# Nanobody variants against a Chitinophagaceae helix-turn-helix protein

How does a nanobody grip a surface where nonpolar side chains lie among charged ones? The site considered here, on a helix-turn-helix protein from Chitinophagaceae, is mostly helical and mixes alanine, valine, leucine and isoleucine with acidic and basic residues. Covering the nonpolar groups is generally favorable, but any charge that loses its water in the process needs a polar partner.

Target sequence, possibly one domain of the protein: MTYSSLLRKLFLPTLYNMAKQIRNNKLLKGIAAVLKELREAKDVSQEEVYNDTNIHVGRIETAKANPTVSTLSALCKYFDISLSEFYKRVEGL

Starting nanobody (VHH), 115 residues: QLQLVESGGGLVQAGGSMRLSCAASRNIANFLMGWHRQAPGKQRELVAKITRFGAKYADSVKGRFTISRDNTKNTVYLQMNSLKVEDTAVYYCAAHDYITDESYWGQGTQVTVSS

All structures and binding outcomes described here are computed, and none has been measured. Residues are numbered sequentially along each chain, without an antibody numbering scheme. At each step a script mutates the parent sequence, meaning the best design so far. All mutations are in the binder, whose binding loops are called CDR1, CDR2 and CDR3.

## 1. Leu32 to Val and Arg52 to Glu

When it comes to Leu32 to Val in CDR1 and Arg52 to Glu in CDR2, predicted binding gets worse. One mutation shortens a nonpolar side chain and the other reverses a charge. Neither the start nor the variant is placed reliably on the target, so contacts cannot explain the result. The start remains the parent sequence.

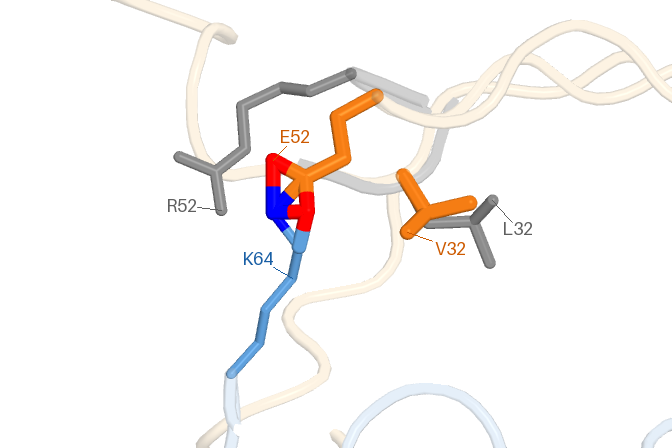
Leu32 to Val and Arg52 to Glu with target Lys64, the old binder overlaid on the new pose; old side chains are gray, new ones orange and target residues blue. The close-ups each come from a single predicted structure, whose polar contacts are dashed; a bond that most other predictions lack is treated as absent in the text.

## 2. Asn30 to Thr and Tyr98 to Leu

For modelled binding, pairing Asn30 to Thr in CDR1 with Tyr98 to Leu in CDR3 is detrimental. An amide becomes a branched alcohol, and an aromatic ring gives way to a smaller aliphatic group. The binding geometry is uncertain before and after, leaving the cause open. Neither mutation is kept.

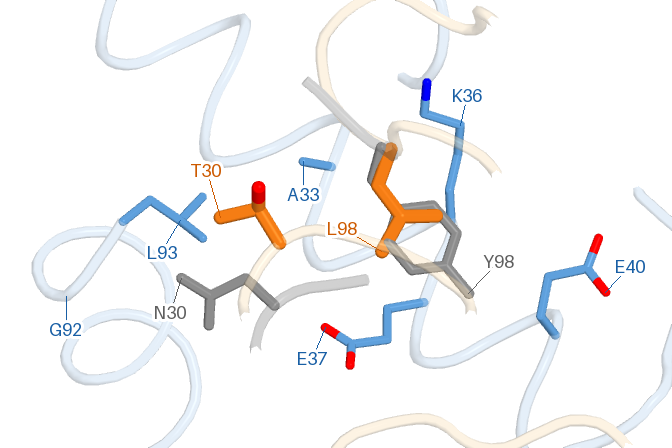
Asn30 to Thr and Tyr98 to Leu, with target Ala33, Lys36, Glu37, Glu40 and Leu93.

## 3. Lys49 to Leu and Tyr98 to Gln

The variant with Lys49 to Leu and Tyr98 to Gln is predicted to lose affinity. CDR2 gives up a positive charge and CDR3 an aromatic ring, but there is no dependable pose to show which matters. The parent sequence stays as it is.

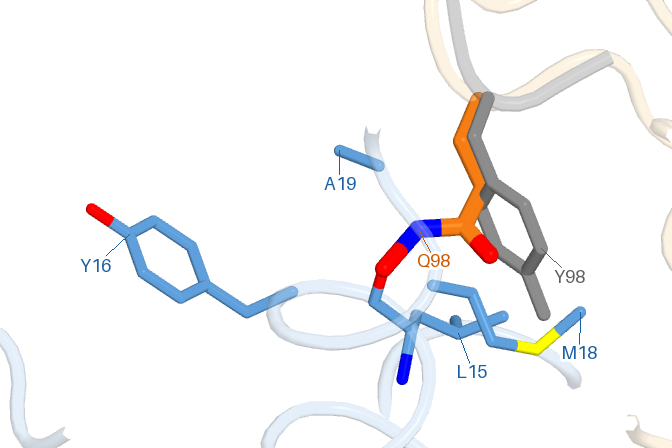
Tyr98 to Gln with target Leu15, Tyr16, Met18 and Ala19, the old binder overlaid on the new pose.

## 4. Arg52 to His

With Arg52 to His in CDR2, computed binding gets better, and the complex now has a well-defined pose. Binder His52 lies against target Arg89, while its backbone hydrogen bonds to target Glu37.

A plausible reading is that arginine would bring a positive charge too near target Arg89, whereas a compact, mostly neutral histidine ring can rest against it. His52 joins the parent sequence.

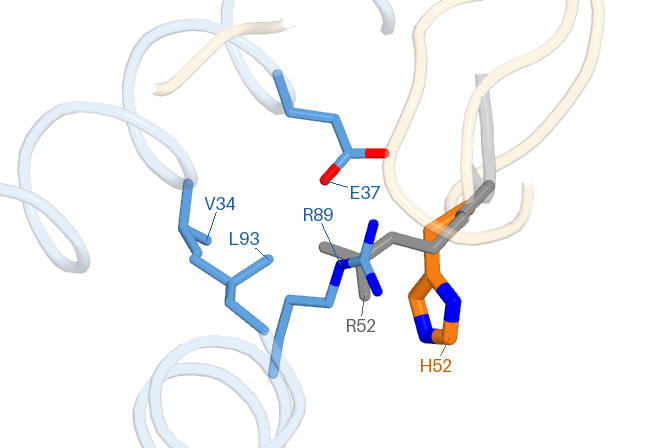
Arg52 to His, with target Val34, Glu37, Arg89 and Leu93.

## 5. Asn30 to Tyr and His52 to Arg

For predicted binding, Asn30 to Tyr together with His52 to Arg is harmful. In the parent sequence, binder Asn30 hydrogen bonds to target Arg89 and touches target Leu93, so both mutations alter partners of Arg89. The variant has no reliable placement. Restoring arginine may be enough to explain that, and the tyrosine cannot be judged separately. Asn30 and His52 stay.

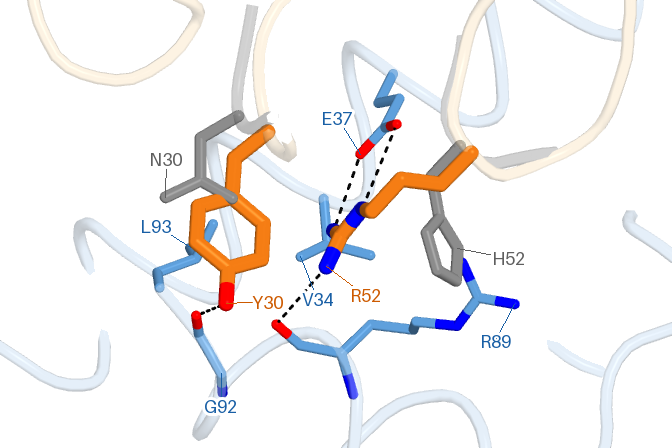
Asn30 to Tyr and His52 to Arg, with target Val34, Glu37, Arg89, Gly92 and Leu93.

## 6. Lys49 to Arg and Thr51 to Leu

The CDR2 variant with Lys49 to Arg and Thr51 to Leu is expected to lose a great deal of affinity. Binder Lys49 forms salt bridges with target Glu40 and Asp43 and hydrogen bonds to the Glu40 backbone. Binder Thr51 sits against target Glu37, Glu40 and Ala41.

After the mutations the pose is uncertain. The positive charge is preserved, so the likelier trouble is that one or both larger side chains fit poorly against the helix. Both are dropped.

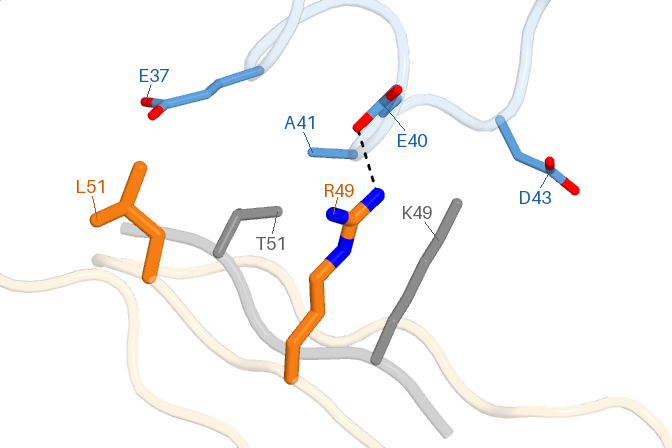
Lys49 to Arg and Thr51 to Leu, with target Glu37, Glu40, Ala41 and Asp43.

## 7. Ile99 to Phe

When it comes to Ile99 to Phe in CDR3, modelled binding gets much worse. Binder Ile99 only grazes target Ala33, yet replacing it with a larger aromatic group leaves no trustworthy pose. So light a contact does not explain the loss; the loop, in this parent sequence, may accommodate the ring poorly. Ile99 stays.

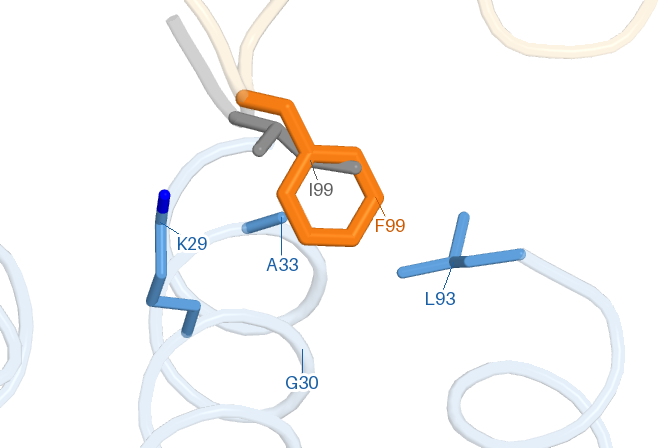
Ile99 to Phe, with target Lys29, Gly30, Ala33 and Leu93.

## 8. Ile99 to Val

For computed binding, Ile99 to Val is strongly detrimental. Valine keeps the branching of isoleucine and is just one carbon smaller, but the binder no longer settles clearly on the target. Losing the faint touch on target Ala33 seems too little to account for this. The mutation is discarded.

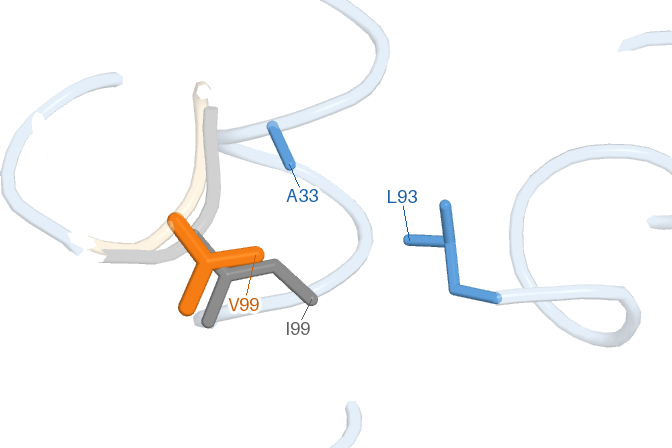
Ile99 to Val, with target Ala33 and Leu93.

## 9. Phe53 to Met and Ile99 to Val

The variant with Phe53 to Met and Ile99 to Val is predicted to bind far more weakly. Binder Phe53, in CDR2, nestles among target Val34, Leu38 and Ile81, flanked by Glu37 and Arg89. Flexible methionine may fill this largely nonpolar patch less well than a flat ring. However, the new pose is unresolved and Val99 is already damaging alone, so methionine's share is unknown. Neither is kept.

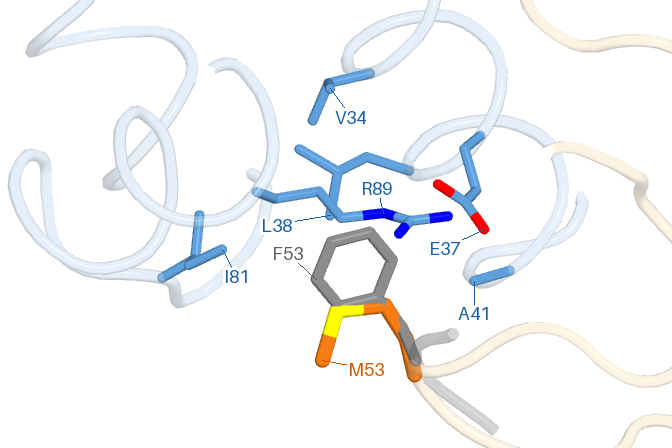
Phe53 to Met, overlaid on the earlier pose, with target Val34, Glu37, Leu38, Ile81 and Arg89.

## 10. His52 to Ala

With His52 to Ala, predicted binding falls sharply, and the placement becomes unreliable. Alanine could in principle keep the backbone hydrogen bond to target Glu37, but it has no ring to lay against target Arg89. This suggests that histidine contributes something of its own, beyond removing arginine's charge. His52 is retained.

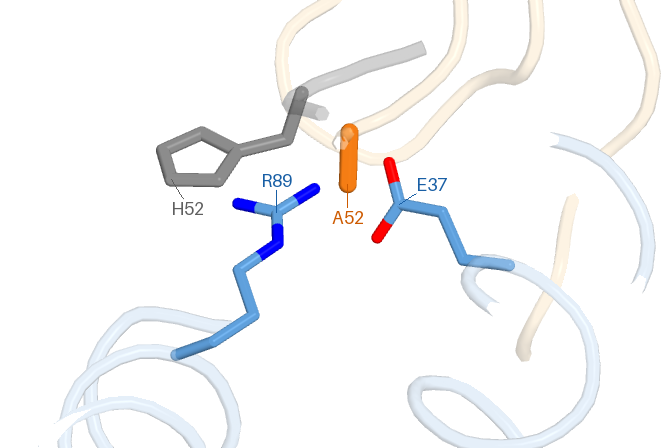
His52 to Ala, overlaid on the earlier pose, with target Glu37 and Arg89.

## 11. Ile99 to Phe and Asp101 to Gln

For modelled binding, combining Ile99 to Phe with Asp101 to Gln is very costly. Binder Asp101, in CDR3, forms a salt bridge with target Lys36 that neutral glutamine cannot reproduce, and no convincing pose emerges. Phe99 alone causes a large drop in step 7, so this pair does not reveal what the charge is worth. The parent sequence is unchanged.

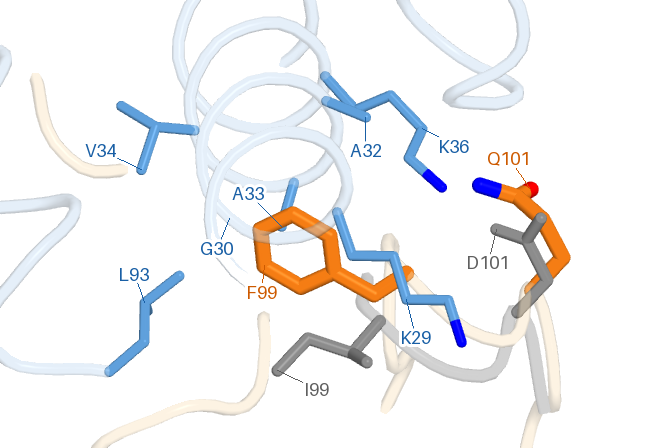
Ile99 to Phe and Asp101 to Gln, overlaid on the earlier pose, with target Lys29, Ala33, Lys36 and Leu93.

## 12. Leu32 to Lys and Thr51 to His

The variant with Leu32 to Lys and Thr51 to His is expected to lose much of its affinity. Binder Leu32 and Thr51 both rest on target Glu40, with Thr51 also meeting target Glu37 and Ala41. Lysine might seem a natural partner for these glutamates, yet the variant has no dependable pose. Crowding at position 51 would fit both this result and step 6, though neither isolates it. Both mutations are set aside.

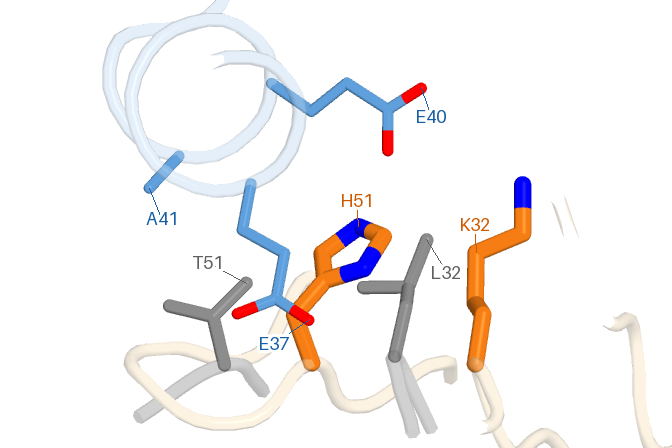
Leu32 to Lys and Thr51 to His, with target Glu37, Glu40 and Ala41.

## 13. Ile99 to Thr

When it comes to Ile99 to Thr, computed binding gets much worse. Threonine is branched like isoleucine, but smaller and more polar, and the methyl group of target Ala33 offers its hydroxyl no partner. With the variant's geometry in doubt, that explanation is tentative. Ile99 stays.

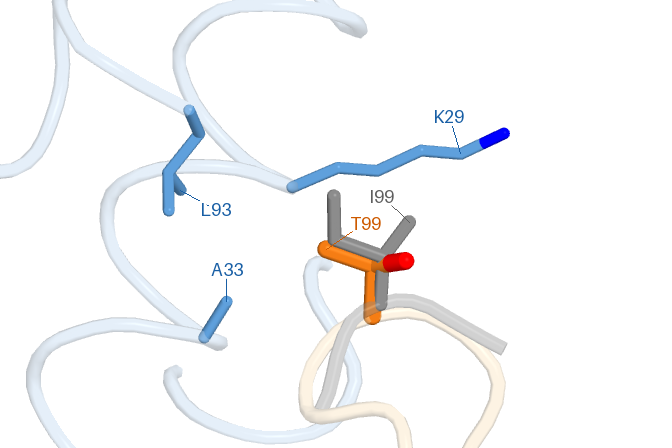
Ile99 to Thr, overlaid on the earlier pose, with target Lys29, Ala33 and Leu93.

## 14. Ile99 to Asn

For predicted binding, Ile99 to Asn is highly detrimental. A polar amide replaces the hydrocarbon beside target Ala33, and the pose is again ill-defined. Larger, smaller and polar replacements all fare badly in this parent sequence, which hints that position 99 affects the shape of CDR3 as well as touching the target. Asparagine is not kept.

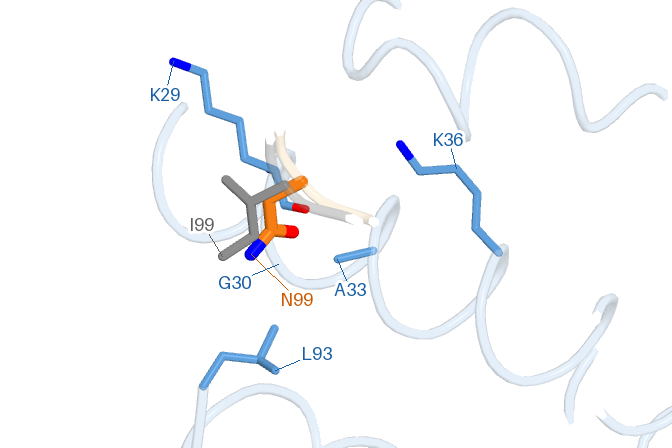
Ile99 to Asn, overlaid on the earlier pose, with target Lys29, Gly30, Ala33, Lys36 and Leu93.

## 15. His96 to Lys and Asp101 to Glu

The CDR3 variant with His96 to Lys and Asp101 to Glu is predicted to gain affinity. Binder Glu101 keeps the salt bridge to target Lys36 with a longer side chain. Position 96 makes no persistent target contact as either histidine or lysine.

These contacts do not explain the gain, which could reflect the acid's extra reach or an indirect effect of Lys96 on the loop. Both mutations enter the parent sequence.

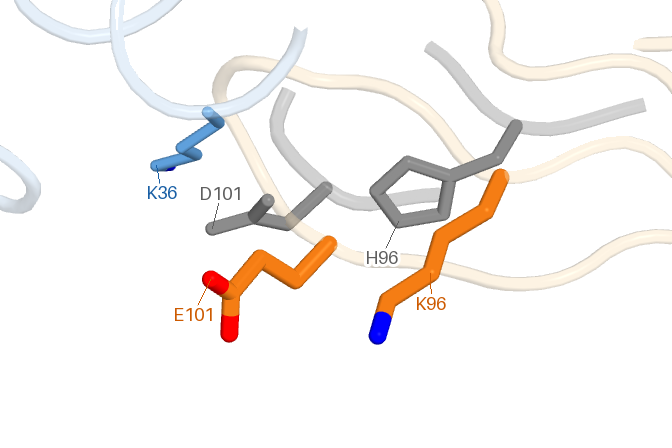
His96 to Lys and Asp101 to Glu, with target Lys36.

## 16. Phe53 to Ile

With Phe53 to Ile, modelled binding gets far worse. The binder loses the ring that lies against target Val34, Glu37, Leu38, Ile81 and Arg89, and it can no longer be placed with confidence. This single mutation suggests that nonpolar character is not enough here, and that the patch favors the breadth and flatness of phenylalanine. Phe53 stays.

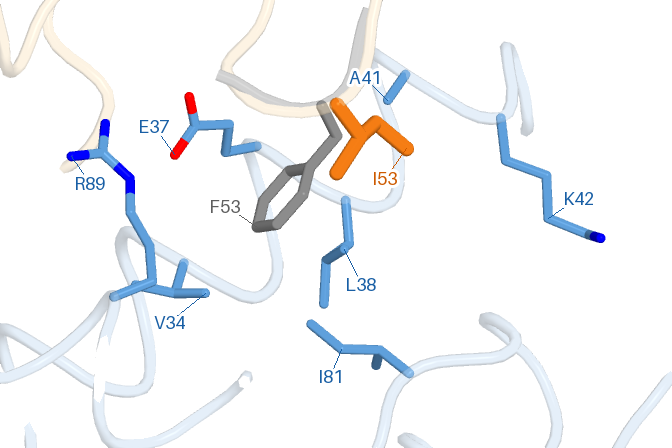
Phe53 to Ile, overlaid on the earlier pose, with target Val34, Glu37, Leu38, Ile81 and Arg89.

## 17. Ile99 to Phe and Glu101 to Asp

For computed binding, Ile99 to Phe together with Glu101 to Asp is beneficial. In the parent sequence, binder Ile99 rests on target Ala33 and makes a backbone hydrogen bond to target Lys36. Phe99 lacks that bond but spreads across target Lys29, Ala33 and Leu93, plausibly covering more nonpolar surface. Binder Asp101 keeps the salt bridge to target Lys36, and Lys56 in CDR2 gains contact with target Asp43. Both mutations are carried forward.

This variant differs from the poorly ranked one in step 7 only by having Lys96 in place of His96. Lys96 therefore matters to the prediction when Phe99 is present, perhaps by changing how the loop presents the ring.

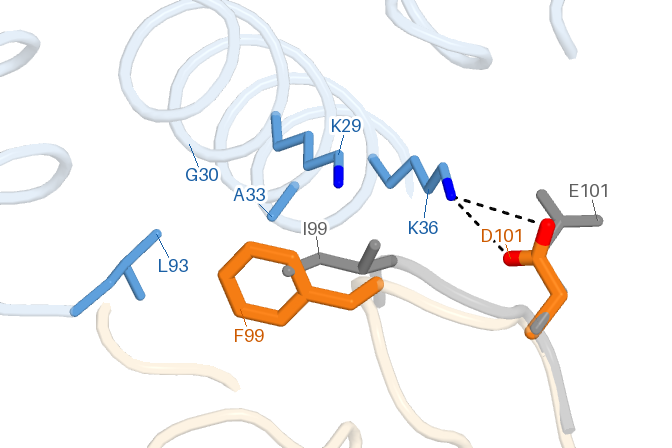
Ile99 to Phe and Glu101 to Asp, with target Lys29, Gly30, Ala33, Lys36 and Leu93.

## The resulting design and the target's preferences

The best design in the series comes from step 17, with predicted binding far better than that of the start and a confidently modelled interface. Its net mutations are Arg52 to His, His96 to Lys and Ile99 to Phe.

Final sequence: QLQLVESGGGLVQAGGSMRLSCAASRNIANFLMGWHRQAPGKQRELVAKITHFGAKYADSVKGRFTISRDNTKNTVYLQMNSLKVEDTAVYYCAAKDYFTDESYWGQGTQVTVSS

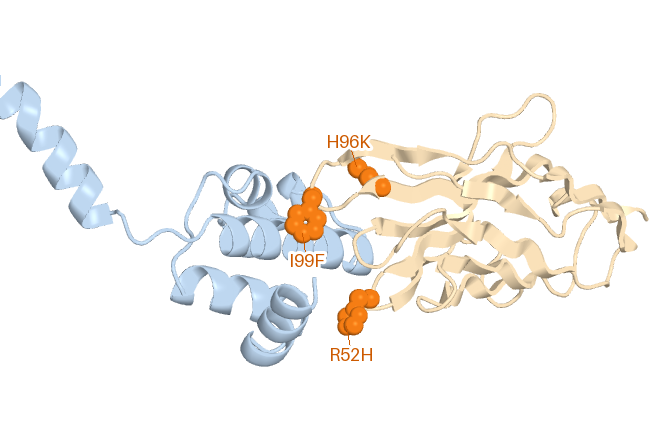
The whole final complex, with the target pale blue, the binder pale orange and the side chains that differ from the start as orange spheres.

The predictions favor a CDR2 that matches both chemistries of this site. Phe53 supplies an aromatic ring for the patch around target Val34, Leu38 and Ile81, and His52 a compact ring beside target Arg89. The small Thr51 fits against the helix, Lys49 pairs with target Glu40 and Asp43, and Lys56 leans on target Lys42 and Asp43. CDR1 adds the nonpolar Leu32 against target Glu40 and a backbone hydrogen bond from Ala29 to target Arg89.

In CDR3, the favored arrangement lays Tyr98 along target Ala33, Lys36 and Glu37, with a backbone hydrogen bond to Lys36. An acid at binder position 101, either Asp or Glu, pairs with the same lysine. Position 99 suits a sizeable nonpolar side chain: isoleucine is the best of those tried alongside His96, while phenylalanine is favored only alongside Lys96.

The predictions argue against Arg or Ala at binder position 52, Ile at 53, and smaller or polar residues at 99, at least with His96. Larger side chains at 51 and replacements for Leu32, Lys49 or Tyr98 also look unfavorable, though that evidence comes only from paired mutations. Overall, the predictions favor rings on the target's nonpolar patches, opposite charges beside its Lys36, Glu40 and Asp43, and CDR3 residues chosen in combination.